The target is diphthamide biosynthesis protein 3 from leotiomyceta.

Target sequence: MADNIYDEIEIEDMTWDATLQLYHYPCPCGDRFEISIDDLREQETDIAVCPSCSLQIRVIYEVDDLPKPEGQAAEKQGLSQTQPQDQQQPVAAVA

Starting nanobody, numbered sequentially along the chain: QVQLQESGGGLVQAGGSLRLSCAASGSISNILIEGWYRQAPGKQRELVAAISKRGRPFYANSVKGRFTISRDNAANTVYLQMNSLKPEDTAVYYCNVWILISPEYEAQYWGQGTQVTVSS

Modelled complex:
Amino acid sequence: MADNIYDEIEIEDMTWDATLQLYHYPCPCGDRFEISIDDLREQETDIAVCPSCSLQIRVIYEVDDLPKPEGQAAEKQGLSQTQPQDQQQPVAAVA
Amino acid sequence: QVQLQESGGGLVQAGGSLRLSCAASGSISNILIEGWYRQAPGKQRELVAAISKRGRPFYANSVKGRFTISRDNAANTVYLQMNSLKPEDTAVYYCNVWILISPEYEAQYWGQGTQVTVSS
């Protein structure tokens, strides 16, 4: 059951979905392999699975390369993000 | 923008062979996976073969042992060698590529298709 690894994929070749907080990669079956960032951060698994078939890939990554949790960073990904907090105004020189 | 140009389709007798080619051109950056799909009239498009970034092939059960997918990375061209062809292989064959455009955006491109007809 466990040795259906189709390939080993560097995380830089996977697509990051900031809304769903997962990485995906195209599957030969026409769907996508998926792995949540929480599983990678917790090192729970390095296997991305396809929801439509039994193929799997091993994700090659380093924990330090993972993006920060959504909603805590000011980075914009153009999806369902919100401004996390007020920004301190720069010091005005006059008035 | 990526264009895919298929070639190599045609009419062949059962038991014969054809070799399909798919040349990719345009703004090619990081190819993730390439493949061949086919669609016969009245049927859904189905996977025939795929080849991963590292060169790992995958085949539909109906073509294993008869078809071989390969890739020339320098030419950005993918081939499908089809041997021992059967009338049920008759279909329009489409090449397909997934490309990672940016860390958050992948795009899929399809060719226009090439007709393969296997007469009995």

The structures here are computed, so every effect on binding is a prediction rather than a measurement.

The first design is E106->Y, in the nanobody's CDR3. The glutamate hydrogen-bonds to target T15, rests against H24 and P26, and forms a salt bridge with R32. The mutation is predicted to loosen binding. The tyrosine lies along target T15, H24, Y25 and P26 and hydrogen-bonds to H24, but the salt bridge and the T15 bond are gone. Contacts elsewhere come and go too, so the ring may fit only by disturbing its neighbours.

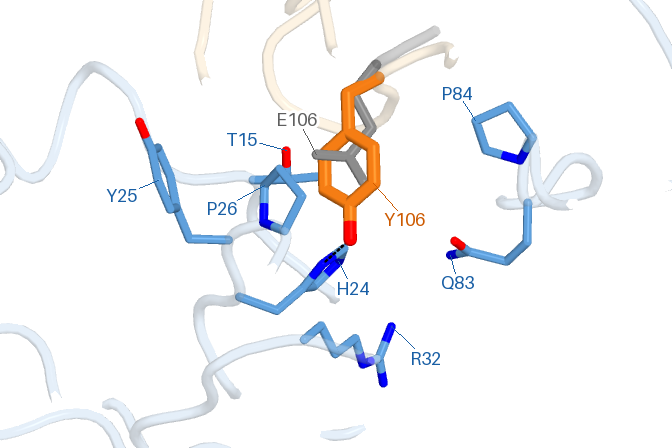
E106->Y near target T15, H24, P26 and R32, with the old side chain gray, the new one orange and target residues blue. Each close-up shows one of several predicted models, with close polar atoms joined by dashes; a bond that most other predictions lack is treated as absent in the text.

Next comes L32->F/S52->G/R54->N. In CDR1, L32 packs against target D13, Y25 and P26, and its backbone bonds to Y25. In CDR2, S52 hydrogen-bonds to target Y6 and D7, and R54 pairs with E8. Together these yield a much looser predicted binder. The model cannot place it reliably, and with three contact residues changed, none can be singled out.

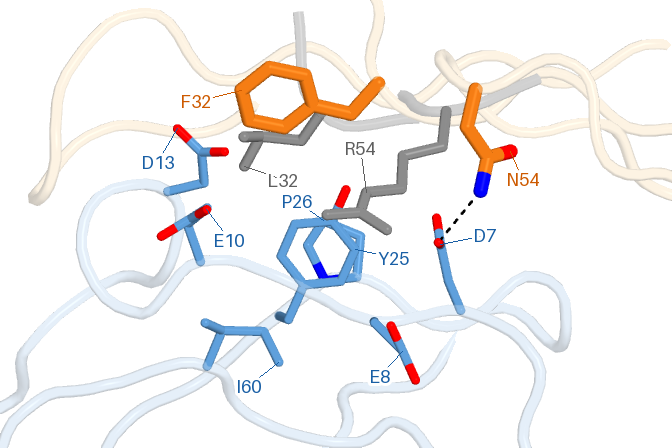
L32->F and R54->N with target D7, E8, D13, Y25 and P26.

K53->R changes the CDR2 lysine that forms a salt bridge with target D13. Under this mutation, computed binding is worse. Arginine keeps both the bridge and the packing, so the contacts leave the loss unexplained.

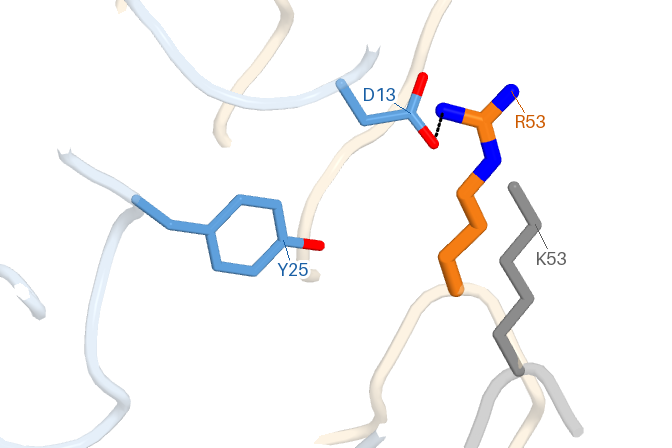
K53->R beside target D13 and Y25.

F58->Y alters a CDR2 ring that sits against target Y6, P28 and L55. The mutation is expected to leave binding about where it was. Tyrosine touches the same three residues, and its hydroxyl finds no hydrogen-bond partner on the target, which probably explains why it adds nothing.

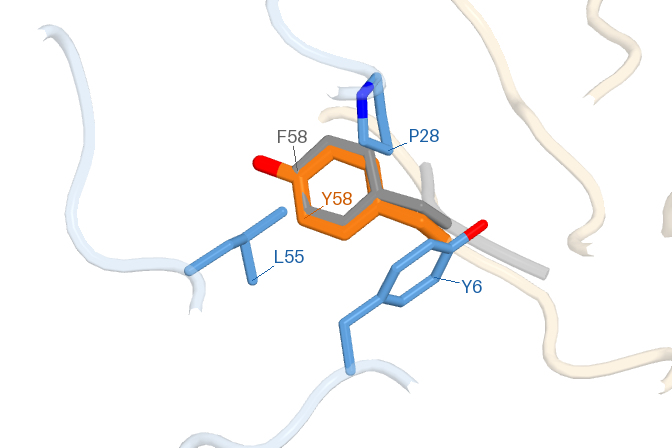
F58->Y among target Y6, P28 and L55.

L100->N/Y105->F changes CDR3, where L100 lies against target D13 and T15 and Y105 only grazes T15. The pair gives a weaker binder in the model. N100 trades the packing for a hydrogen bond to the backbone of target D13, while F105 stays peripheral. Binder R54 and E104 also lose their hold on target E8 and W16, so the cost may be spread across the interface.

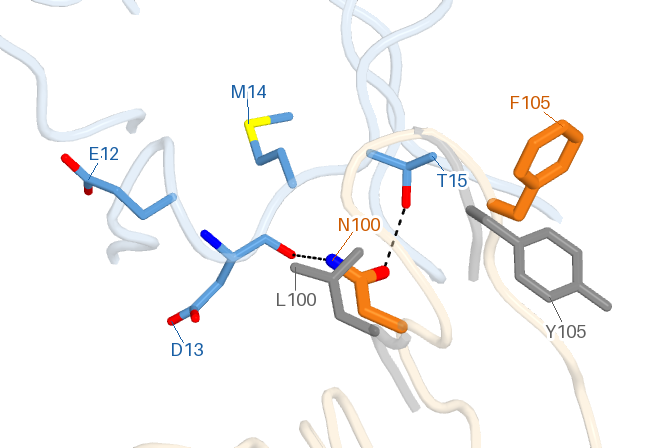
L100->N and Y105->F near target D13, M14 and T15.

W98->R/Y105->G/E106->Q replaces the CDR3 tryptophan lying on target P26, the tyrosine at the edge of T15, and the glutamate paired with target R32. Predicted binding is worse. R98 still reaches P26, and Q106 keeps the T15 bond but loses H24, P26 and R32. Aromatic rings stack well on proline, so losing the tryptophan is a plausible cause, though it is not isolated here.

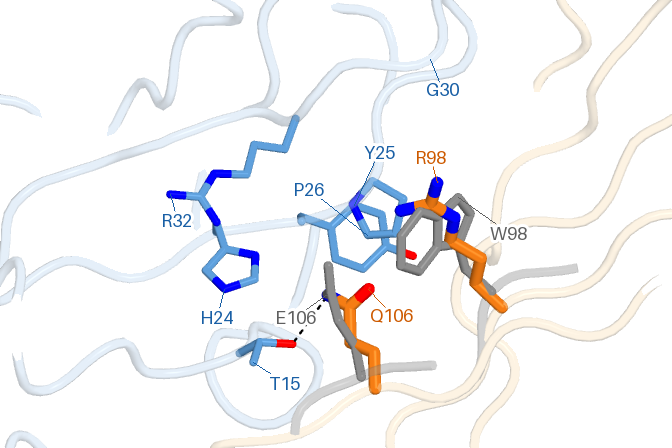
W98->R and E106->Q with target T15, H24, P26 and R32.

L32->E puts a charge in place of the CDR1 leucine that contacts target D13, Y25 and P26. This is predicted to weaken binding. The glutamate retains the backbone bond and the contacts with Y25 and P26 but no longer touches D13. A carboxylate likely suits this spot poorly, with an aspartate on one side and two rings on the other.

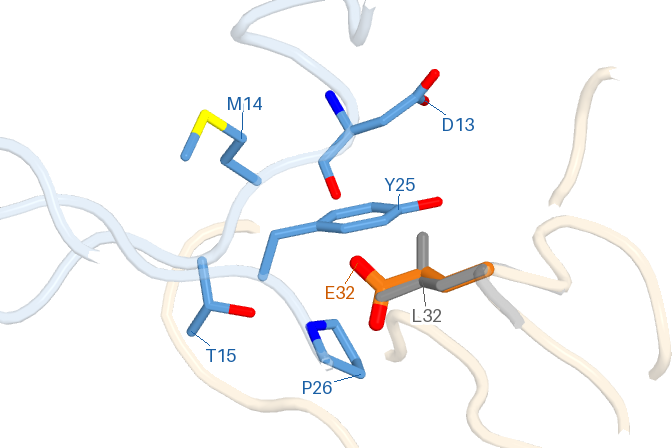
L32->E near target D13, Y25 and P26.

F58->L removes the ring that meets target Y6, P28 and L55. It yields a tighter predicted binder and becomes the parent. Leucine reaches the same three residues, so the contacts alone do not account for the gain. Since phenylalanine and tyrosine fare alike, a smaller, branched side chain may simply settle into this hydrophobic patch more easily.

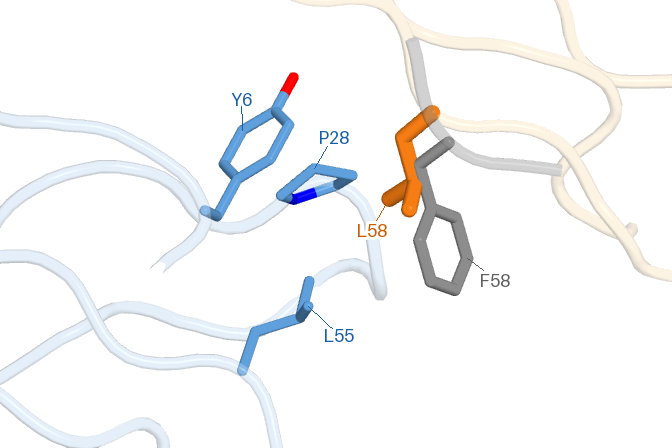
F58->L among target Y6, P28 and L55.

R56->M changes a CDR2 arginine that, in the new parent, only brushes target I5, Y6 and D7. Modelled binding is essentially unaffected, and the parent stays. M56 bonds to target Y6 through its backbone, which needs no particular side chain, so the arginine's charge seems to contribute little.

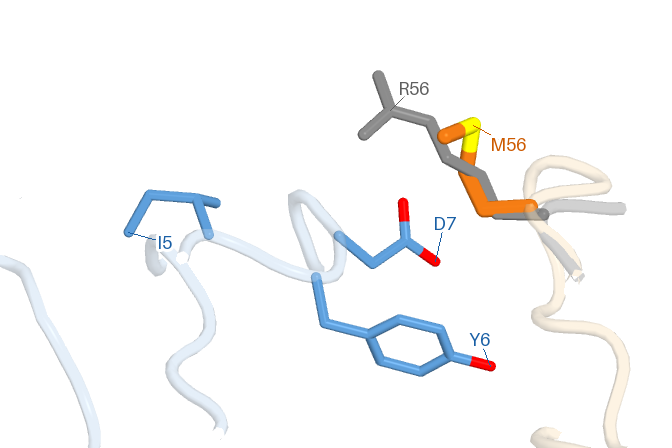
R56->M beside target I5, Y6 and D7.

R56->Q/W98->N/P103->I combines that lightly engaged position with two in CDR3: W98, on target P26, and P103, whose backbone pairs with that of target W16. The combination is expected to loosen binding. Q56 contacts Y6, N98 still touches P26 and I103 keeps the backbone bond, but the nanobody shifts and its L100 leaves target T15. Losing the broad indole or the proline's rigidity could each unsettle the loop.

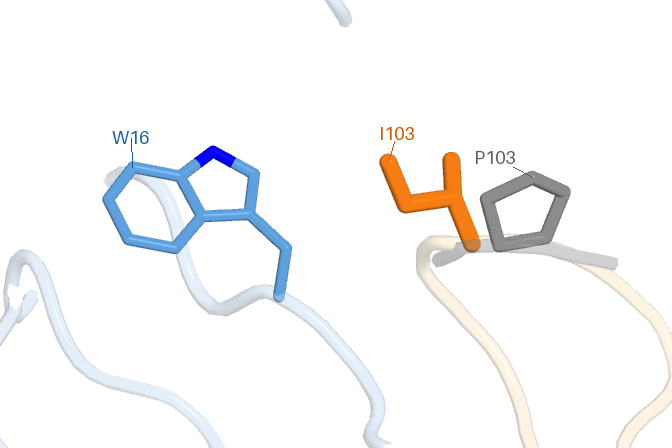
P103->I at target W16, with the parent laid onto the new pose.

In S52->I/L100->Y/P103->Q, the outgoing residues are the serine bonded to target Y6 and D7, the leucine on D13 and T15, and the proline at W16. The result is a far weaker predicted binder, with no dependable pose. Isoleucine cannot supply serine's side-chain hydrogen bond and may crowd the site, but the other two mutations could share the blame.

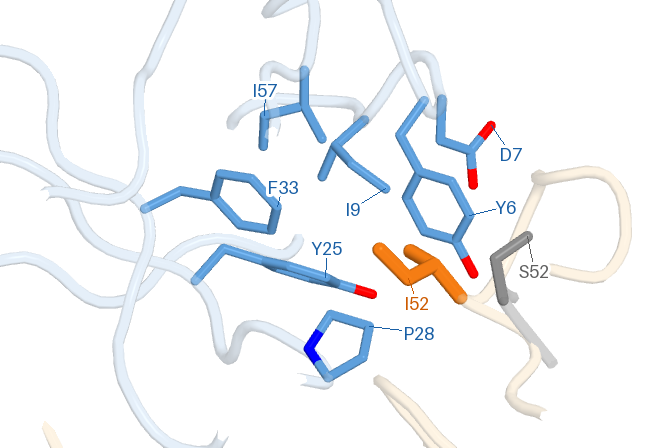
S52->I near target Y6, D7 and I9.

N30->S/I51->V shortens two side chains: N30 in CDR1, which hydrogen-bonds to target D13, and I51 in CDR2, which scarcely meets Y6. Binding is worse in the prediction. S30 makes no lasting contact and V51 remains marginal. Serine is probably too short to reach D13, although the valine could also affect how CDR2 sits.

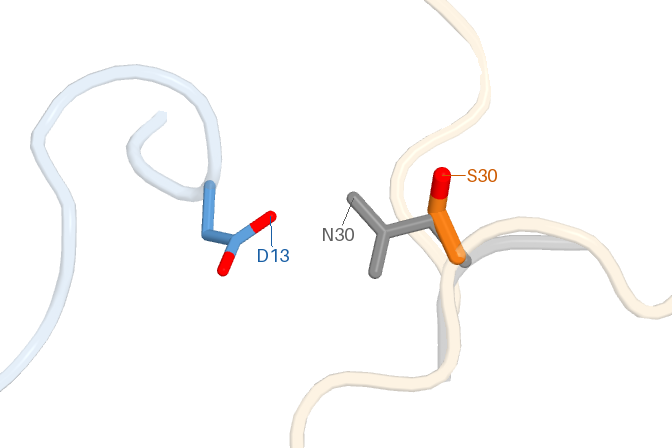
N30->S beside target D13.

I101->F changes a CDR3 residue with no persistent contact to the target. The mutation weakens computed binding. Phenylalanine makes no stable contact either, so the interface offers no explanation.

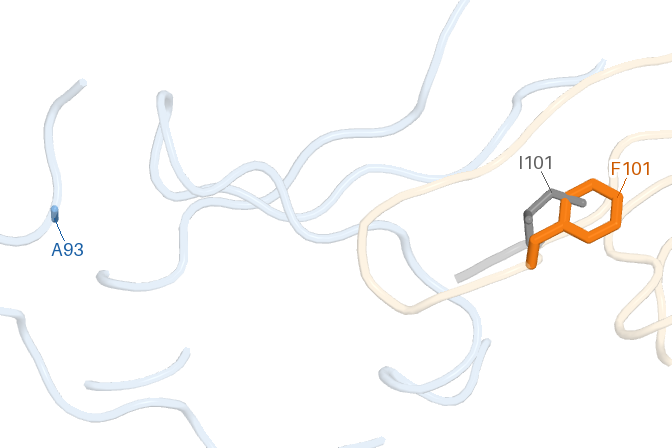
I101->F with target A93.

I33->L/E106->S changes CDR1 and CDR3 together. I33 packs against target Y6, P26 and P28, while E106 bonds to T15, touches P26 and pairs with R32. The design is predicted to bind more tightly and takes over as parent. L33 gives up Y6 and lies along target P26, C27 and P28, and S106 keeps only the T15 bond. Leucine may follow that stretch better, or serine may make its bond at less cost in flexibility. Either way, this design does without the R32 salt bridge.

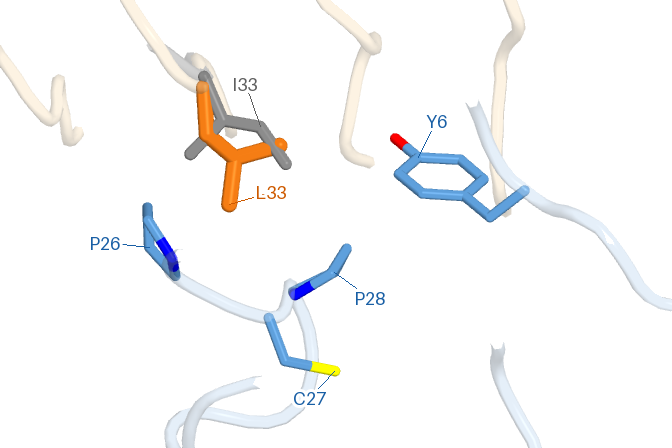
I33->L against target Y6, P26, C27 and P28.

L32->R/R54->M replaces the leucine on target D13, Y25 and P26 and the arginine that contacts D7 and pairs with E8. Predicted binding is much worse. The pose moves, binder R32 hardly reaches target Y25, and M54 holds D7 but not E8. Binder S52 also loses its bond to D7. As with glutamate, a charge at position 32 seems a poor substitute for leucine, though the methionine may contribute.

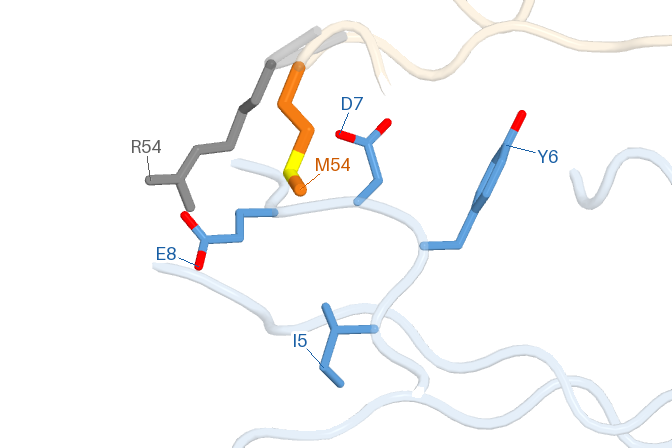
R54->M near target Y6, D7 and E8.

L32->W/S52->V/K53->R changes that same leucine, the serine at target Y6 and D7, and the lysine paired with D13. These mutations are expected to loosen binding sharply, and the model finds no convincing placement. K53->R was unfavorable alone, and the added bulk at 32 and 52 may leave the loops too little room to close on the target.

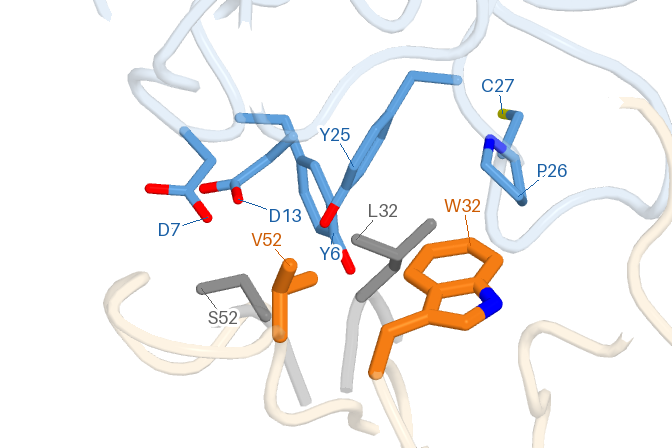
S52->V and L32->W with target Y6, D7, D13, Y25 and P26.

R54->N/E104->Y/Q108->G removes the arginine paired with target E8, a CDR3 glutamate lying against target W16, and a CDR3 glutamine with no regular contact. This yields a tighter binder in the model and is carried forward. N54 hydrogen-bonds to target D7 through both backbone and side chain, and also to the backbone of E8. Y104 packs on W16, G108 stays clear of the target, and binder L100 loses T15. The short-range bonds and the aromatic pairing are both plausible gains, but cannot be separated. R54->N also appeared in the second design, so that loss probably depended on the mutations accompanying it.

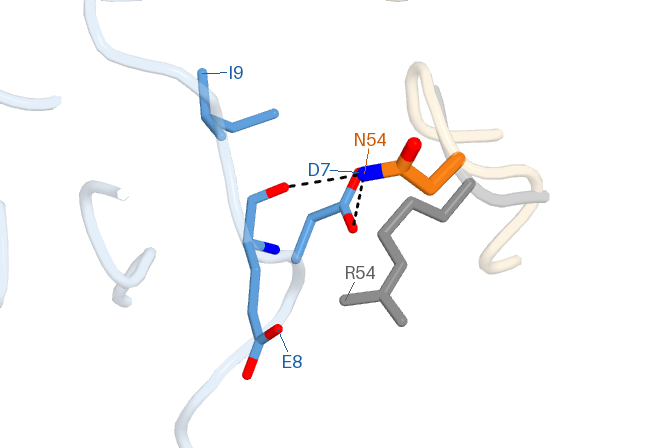
R54->N beside target D7, E8 and I9.

A50->M/W98->I enlarges the CDR2 alanine against target P28 and shrinks the tryptophan on P26. Computed binding is far worse. Both new residues still touch their prolines, but binder S52 and N54 each lose a contact with target D7, and S106 loses its bond to T15. Reshaping the centre of the interface may pull its edges out of register.

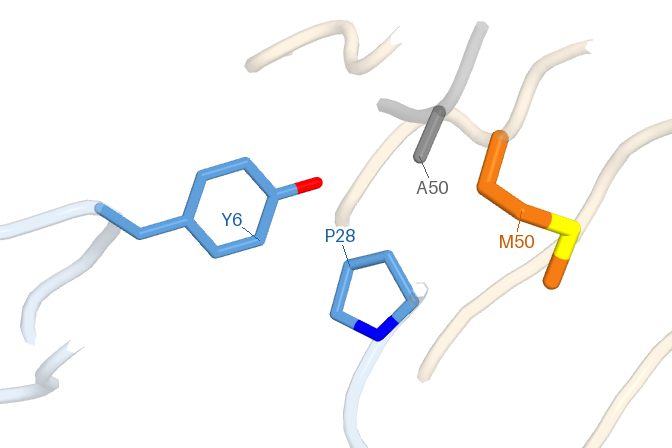
A50->M near target Y6 and P28.

S52->N/P103->S changes the serine bonded to target Y6 and D7 and the proline paired with W16. The mutations are predicted to weaken binding. N52 keeps a bond to D7 but loses the backbone bond to Y6, and binder N54 loses its backbone bond to D7, while R56 gains a bond to Y6. S103 still pairs with W16. The larger asparagine may displace CDR2 slightly, or CDR3 may miss the stiffness of proline.

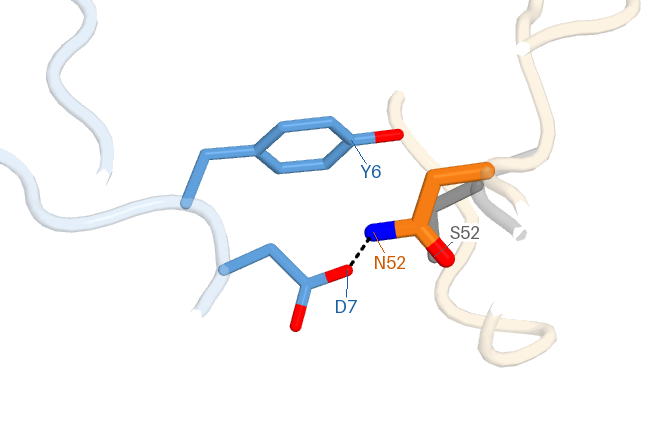
S52->N at target Y6 and D7, with the parent laid onto the new pose.

The best design overall carries I33->L/R54->N/F58->L/E104->Y/E106->S/Q108->G. Its interface is modelled with confidence, and it is predicted to bind far better than the starting nanobody.

Final sequence: QVQLQESGGGLVQAGGSLRLSCAASGSISNILLEGWYRQAPGKQRELVAAISKNGRPLYANSVKGRFTISRDNAANTVYLQMNSLKPEDTAVYYCNVWILISPYYSAGYWGQGTQVTVSS

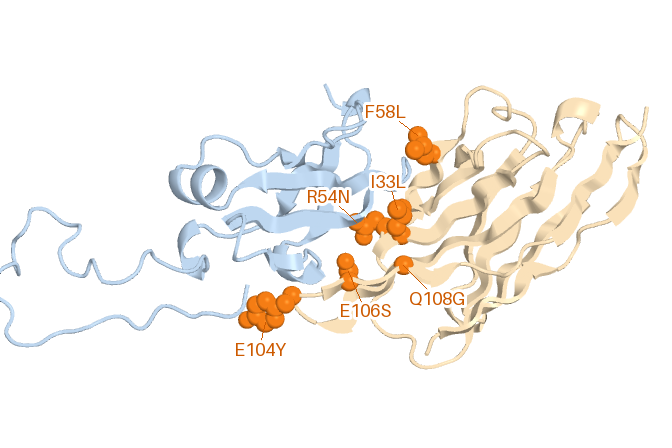
The final complex, with the target pale blue, the binder pale orange and the side chains that differ from the start as orange spheres.

The predictions favor a close hydrophobic fit over target Y25 to P28. That means leucine at binder positions 32, 33 and 58, tryptophan at 98 over P26, and a small alanine at 50 against P28, supported by framework Y37 and L47. Along target Y6 to E8 they favor short hydrogen-bonding residues, S52 and N54, while position 56 tolerates methionine. Target D13 is best served by binder N30, K53 and L100. In CDR3, P103 and Y104 meet target W16, and S106 bonds to T15.

The salt bridges to target E8 and R32 appear dispensable. The changes to avoid on their own evidence are glutamate at binder position 32, arginine at 53, phenylalanine at 101 and tyrosine at 106. Every design that replaces L32, S52, W98, L100 or P103 also has weaker predicted binding, although most of those mutations come in groups, so the case for each residue is less certain.